Engineer: The target is the YjbR protein from Actinomycetes: MITADDVRRVAMALPRTEEKIVRDRVTFRVGRIVYIGISPDETSMGFAFPKEERPALIAAEPEKFHMPRPSDERYNWVRVWLGAIDETEMRELVEDAWRMVVPKRLHSLPGRHATP

The starting design is a minibinder of 94 residues: MKVLKKLFSEVEKYSDKKGERLKEMRDELKNAKSYEEFKRNLMKLVFVFVNYLHSQGQKEEVFKIIDMMLEEFKNDKELYEFFKLLKKIYESKQ

Predicted structure:
Amino acid sequence: MITADDVRRVAMALPRTEEKIVRDRVTFRVGRIVYIGISPDETSMGFAFPKEERPALIAAEPEKFHMPRPSDERYNWVRVWLGAIDETEMRELVEDAWRMVVPKRLHSLPGRHATP
Amino acid sequence: MKVLKKLFSEVEKYSDKKGERLKEMRDELKNAKSYEEFKRNLMKLVFVFVNYLHSQGQKEEVFKIIDMMLEEFKNDKELYEFFKLLKKIYESKQ
Repeated sequence: MITADDVRRVAMALPRTEEKIVRDRVTFRVGRIVYIGISPDETSMGFAFPKEERPALIAAEPEKFHMPRPSDERYNWVRVWLGAIDETEMRELVEDAWRMVVPKRLHSLPGRHATP
Repeated sequence: MKVLKKLFSEVEKYSDKKGERLKEMRDELKNAKSYEEFKRNLMKLVFVFVNYLHSQGQKEEVFKIIDMMLEEFKNDKELYEFFKLLKKIYESKQ
């Protein structure tokens, strides 16, 4: 099962990522832009994802992905059950979310290109 | 079903770690035990595969796959609507 520590390890290896705890939620951000947020009970991870693609993602794997809170639906954001994914998929989700919040030029920094 | 043979032959071309995951999903689709399980596994495989193809720069192949699915499943409302949505997503990426 993927834990908050597993997510932290992957996110903190990505350039310019900072951890911040907000109301018992572990979040990872670049500057002021949060791209990962773990639920307080650590069962669900929110991640940056194009909201136009969100309905297709959820339709394809509804046991794995779910809608964010109503207050977050207007943002590029979706959630995944951490118990439904493995390390390979978690890493892909975290890295893709990070790419949404950093300039393309940062993709060439050494830490960004660590092996999959 | 001839569309599945075409889909599986395209998946077979890839041997990296993502290609191996796609082959596992193909096997789940082949082994589906009900039409509802088949539909869910098909949506999963096609969603993941076209995302992978797009990441590889294979933009024309993305639409070829989606259009095959639209034609084959035009009489299944859930599948048709899913593949229409997928097409709109990738059209917006051009």

Where do they meet?

Analyst: The site centres on a nonpolar helical patch of the target, P55, A56, L57, A59 and A60, with acidic residues such as E53, E61 and E92 around it. Binder helices 3 and 5 cover the patch, and helix 2 reaches target E92. All structures and binding outcomes here are computed, not measured. Each candidate is built on and compared with the reference, the best design so far.

Engineer: Binder R21, on helix 2, forms a salt bridge with target E92 and lies near the like charge of target K64. How does binding shift, if at all, with R to H at position 21?

Analyst: Predicted binding shifts sharply downward, and no reliable bound arrangement emerges. Histidine is shorter and mostly neutral, so it probably cannot keep the bridge.

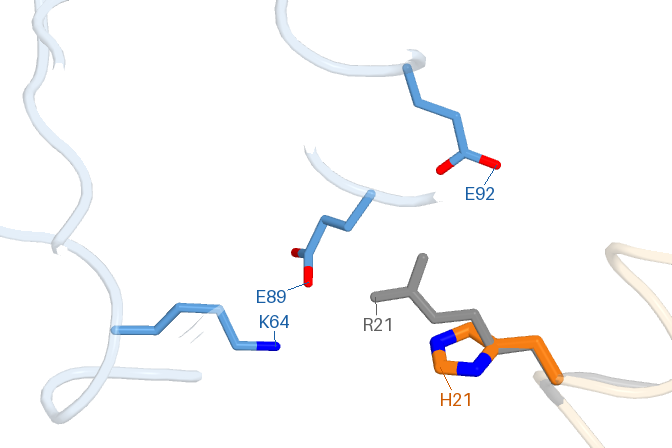
R to H at binder position 21, overlaid on the reference pose, with the old side chain gray, the new one orange and target K64, E89 and E92 blue. Here and below, any dashes link polar atoms that lie close in one sampled model; the text goes by what most predictions agree on, which may be fewer bonds.

Engineer: Does R to M at position 21, replacing the same bridging arginine, leave the target bound more firmly?

Analyst: No, far less firmly in the prediction, with the binder's placement uncertain. Methionine keeps much of the length, which suggests that reach without charge is not enough.

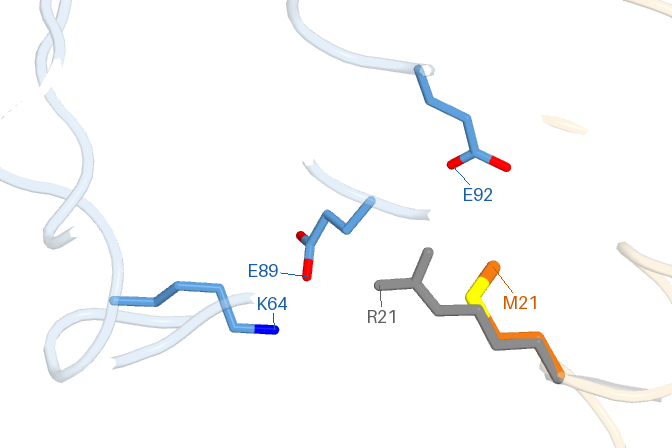
R to M at binder position 21, overlaid beside target K64, E89 and E92.

Engineer: Binder K44, on helix 3, rests against target E61. Does K to Q at position 44 improve complementarity?

Analyst: No, modelled binding worsens greatly, leaving no dependable contacts to read. A positive charge beside that glutamate may matter even without a salt bridge.

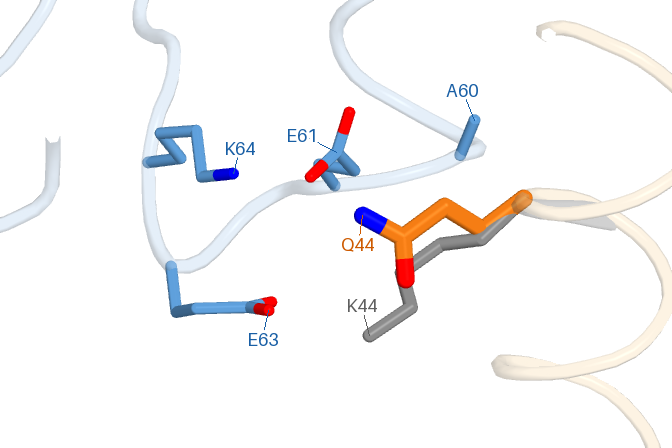
K to Q at binder position 44, overlaid beside target A60, E61, E63 and K64.

Engineer: Back at the arginine that pairs with target E92, which way does binding move with R to Q at position 21?

Analyst: Steeply downward, as computed, and the complex is poorly defined. Glutamine can donate hydrogen bonds, but like histidine and methionine it lacks a steady positive charge, the likely common cause.

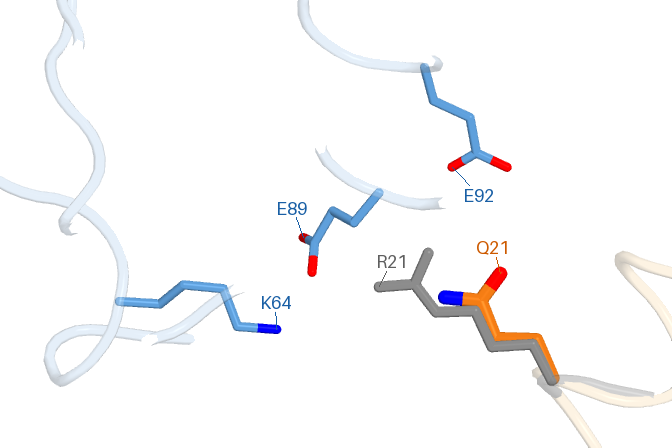
R to Q at binder position 21, overlaid beside target K64, E89 and E92.

Engineer: Binder R40, on helix 3, only grazes target A60 and P62. Is the target held more firmly with R to K at position 40?

Analyst: No, the predicted hold is much weaker, with no trustworthy placement. The charge is retained, and such light contacts do not explain the loss.

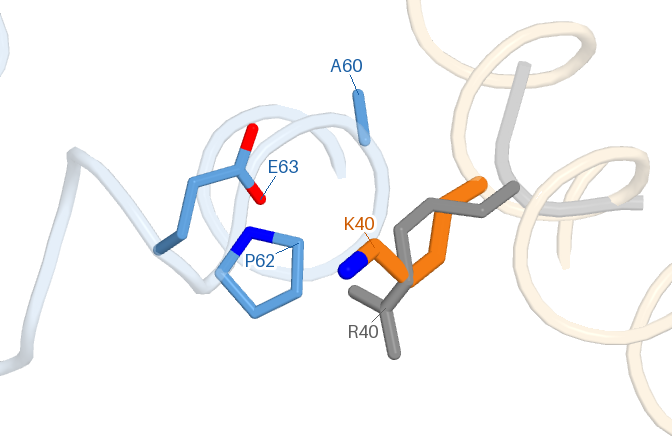
R to K at binder position 40, with target A60, P62 and E63.

Engineer: Binder K18, on helix 2, has no steady target contact. Does K to R at position 18 improve the fit?

Analyst: Yes, predicted binding improves, and this candidate becomes the reference. R18 forms a salt bridge with target D96. Arginine's longer reach and broad charged tip probably secure a pairing that lysine does not.

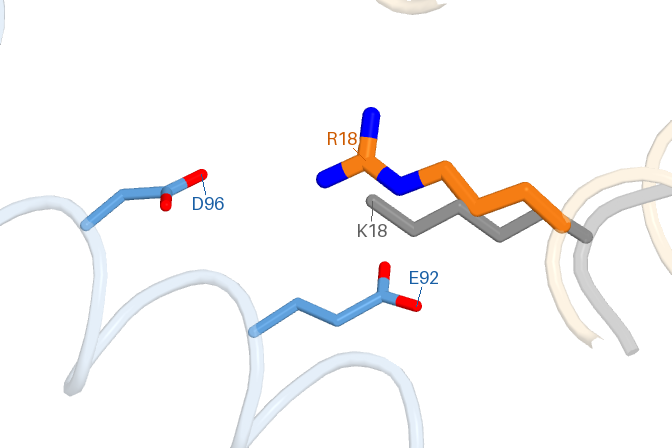
K to R at binder position 18, with target E92 and D96.

Engineer: With binder R18 now paired with target D96, how does binding respond to R to E at position 18?

Analyst: It is expected to fall a long way, and no clear docking emerges. Reversing the charge presumably turns attraction into repulsion from target D96 and nearby E92.

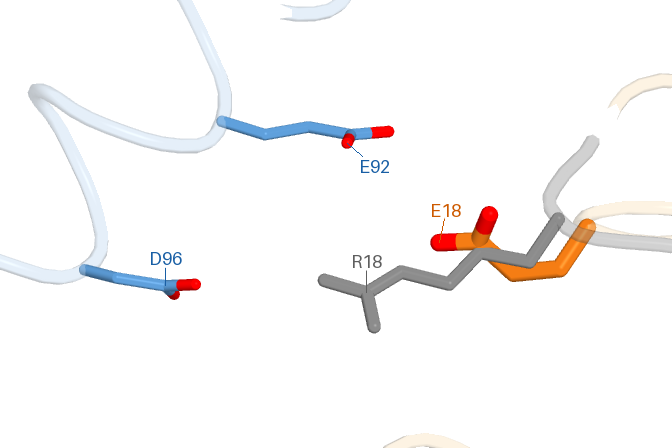
R to E at binder position 18, overlaid beside target E92 and D96.

Engineer: Binder K44 still lies against target E61. Does K to T at position 44 give a firmer hold than the reference?

Analyst: No, a far looser one is predicted, without a settled arrangement. Threonine is short and, like glutamine, uncharged, so both results point toward a long, positive side chain here.

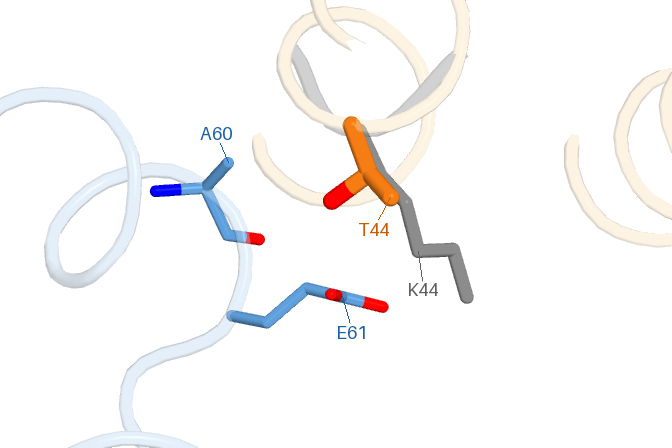
K to T at binder position 44, overlaid beside target A60 and E61.

Engineer: Binder F82, on helix 5, covers target A56, A59 and A60. Does F to V at position 82 make the surfaces match better?

Analyst: No, computed binding worsens severely, and the binder cannot be placed reliably. Small alanines offer a shallow surface suited to a broad ring, and valine is probably too short to cover it.

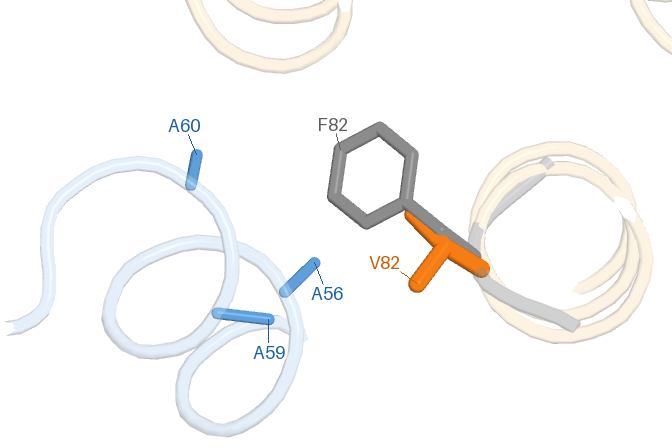
F to V at binder position 82, overlaid beside target A56, A59 and A60.

Engineer: Binder M43, on helix 3, sits against target A59 and A60. Does binding shift with M to G at position 43?

Analyst: It shifts far downward in the prediction, with no convincing complex. Glycine removes the nonpolar side chain and may also loosen the helix.

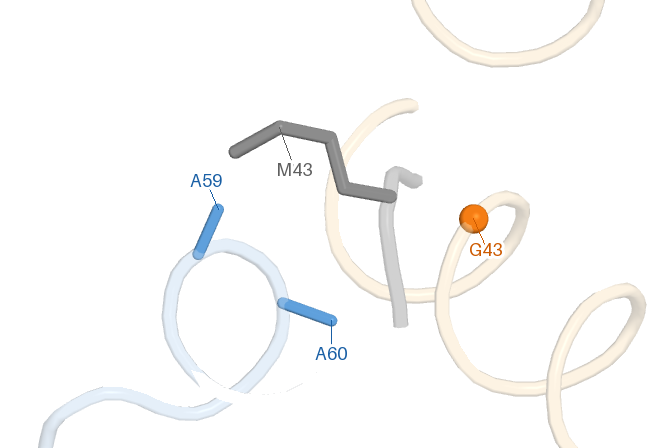
M to G at binder position 43, with target A59 and A60.

Engineer: Binder N51, also on helix 3, makes no lasting target contact. Does N to R at position 51 leave the target more firmly bound?

Analyst: Yes, much more firmly as modelled, so R51 joins R18 in the reference. It lies against target F49 and bridges to target E53, probably gaining from both length and charge. Elsewhere, binder R21 now presses against target E92 but loses a bridge to target E89. Binder R40 settles against target P62, and binder K44 nears the like charge of target K64.

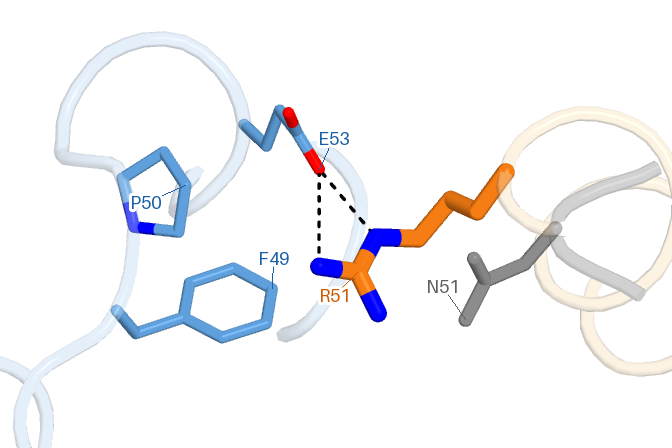
N to R at binder position 51, with target F49, P50 and E53.

Engineer: Binder F82 still covers target A56, A59 and A60. Does F to L at position 82 improve complementarity?

Analyst: No, predicted binding is much worse, and the new contacts cannot be trusted. Leucine is nonpolar but smaller, so this reference seems to depend on the ring's coverage.

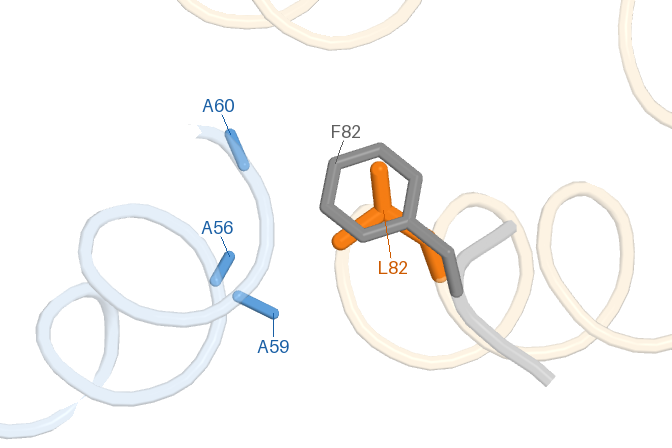
F to L at binder position 82, with target A56, A59 and A60.

Engineer: Binder R51 touches target F49 and pairs with target E53. What happens to binding with R to L at position 51?

Analyst: It drops heavily in the prediction, leaving the bound arrangement unresolved. Leucine cannot form the salt bridge, and nonpolar bulk alone appears insufficient.

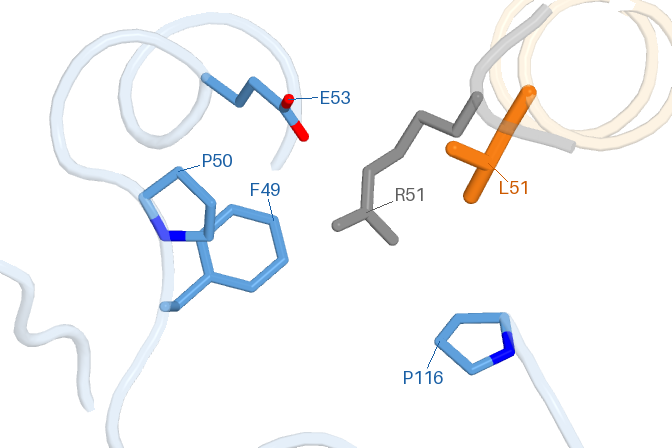
R to L at binder position 51, with target F49, P50, E53 and P116.

Engineer: Binder K17, on helix 2, has no steady partner on the target. Does K to R at position 17 tighten the hold?

Analyst: No, the modelled hold is about as firm, so the reference stays. R17 bridges to target E95 but approaches positive target R91. Binder R21 gains packing and a bridge with target E89 while nearing target K64, and binder R40 loses its packing against target P62. These gains and costs may cancel.

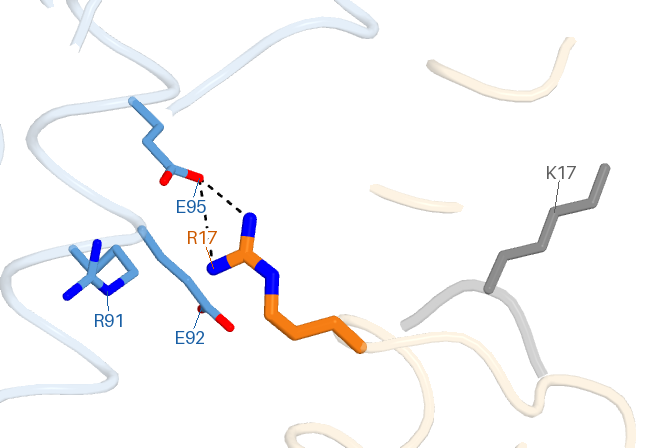
K to R at binder position 17, with the reference overlaid on the new pose beside target R91, E92 and E95.

Engineer: Does replacing that same unpaired lysine, K to V at position 17, improve the fit?

Analyst: No, predicted binding is essentially unchanged, and the reference keeps K17. Valine finds no steady contact either, and binder R40 again loses its packing against target P62. Position 17 seems to contribute little.

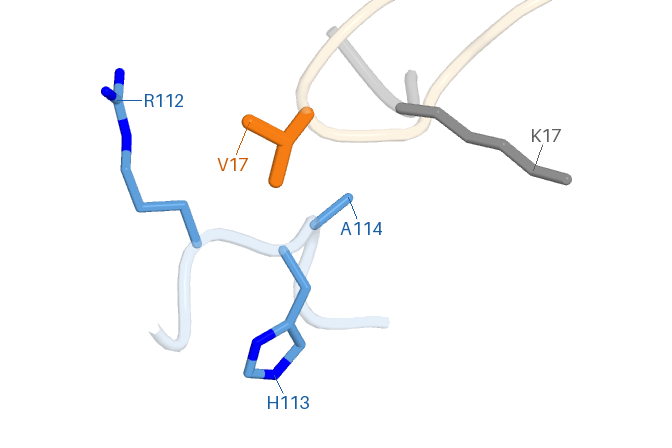
K to V at binder position 17, with target R112, H113 and A114.

Engineer: Binder V48, on helix 3, lacks a consistent target contact. How does binding shift, if at all, with V to H at position 48?

Analyst: It shifts upward in the prediction, making this candidate the reference. H48 forms a hydrogen bond to target E61, and binder K44 gains a salt bridge to that same glutamate. Binder R21 adds packing against target T88, as does binder M43 against target A59. Giving the glutamate two polar partners plausibly explains the gain.

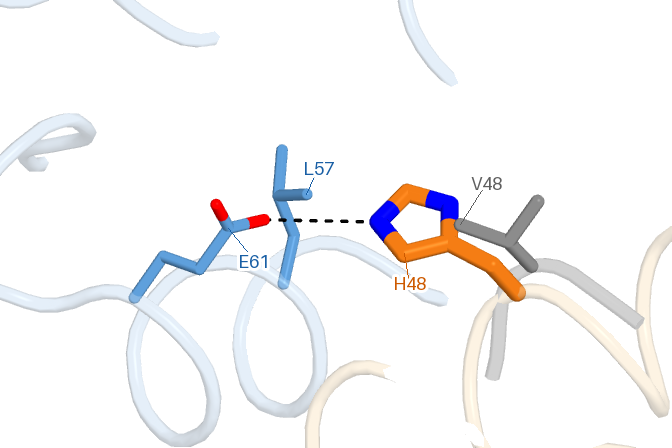
V to H at binder position 48, with target L57 and E61.

Engineer: In this reference, binder F82 again covers target A56, A59 and A60. Does F to L at position 82 leave the target bound more firmly here?

Analyst: No, about as firmly, as computed, so F82 stays. Leucine touches only target A56, while binder F47 gains target A60 and loses target F49. The same edit is very costly without binder H48, so the added polar contacts may steady the interface enough to tolerate less coverage.

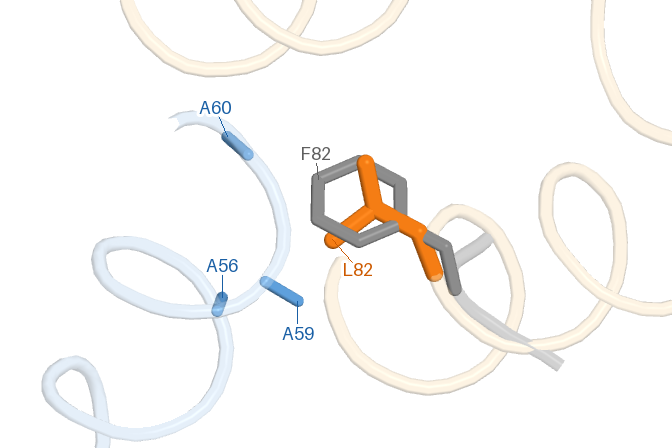
F to L at position 82 of the binder carrying H48, with target A56, A59 and A60.

Engineer: Which design ranks best overall?

Analyst: The candidate with K to R at position 18, V to H at position 48 and N to R at position 51. It has a confidently modelled interface and far better predicted binding than the start: MKVLKKLFSEVEKYSDKRGERLKEMRDELKNAKSYEEFKRNLMKLVFHFVRYLHSQGQKEEVFKIIDMMLEEFKNDKELYEFFKLLKKIYESKQ

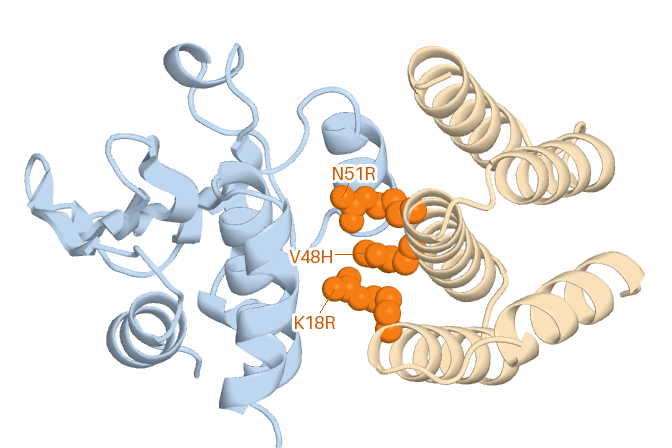
The whole final complex, with the target pale blue, the binder pale orange and the side chains that differ from the start as orange spheres.

Engineer: What does this target want from a binder?

Analyst: The predictions favor a nonpolar centre bordered by long, positive side chains. In the centre, binder M43, F47, F82 and L85 cover the target's P55, A56, L57, A59 and A60, with binder I89 beside target E52 and E53. Around it, the favored residues are arginine at 18 for target D96, arginine at 21 for target E92, and arginine at 51 for target E53 and F49. Binder K44 and H48 share target E61, and binder K93 also pairs with target E53. The roles of binder positions 47, 85, 89 and 93 rest on modelled contacts alone.

The predictions argue against neutral replacements at 21, 44 or 51, a negative charge at 18, and small side chains at 43 or 82, with leucine at 82 tolerated only alongside H48. Charge alone is not a sufficient guide: arginine outranks lysine at both 18 and 40, although the reason at 40 is unclear, while position 17 accepts lysine, arginine or valine.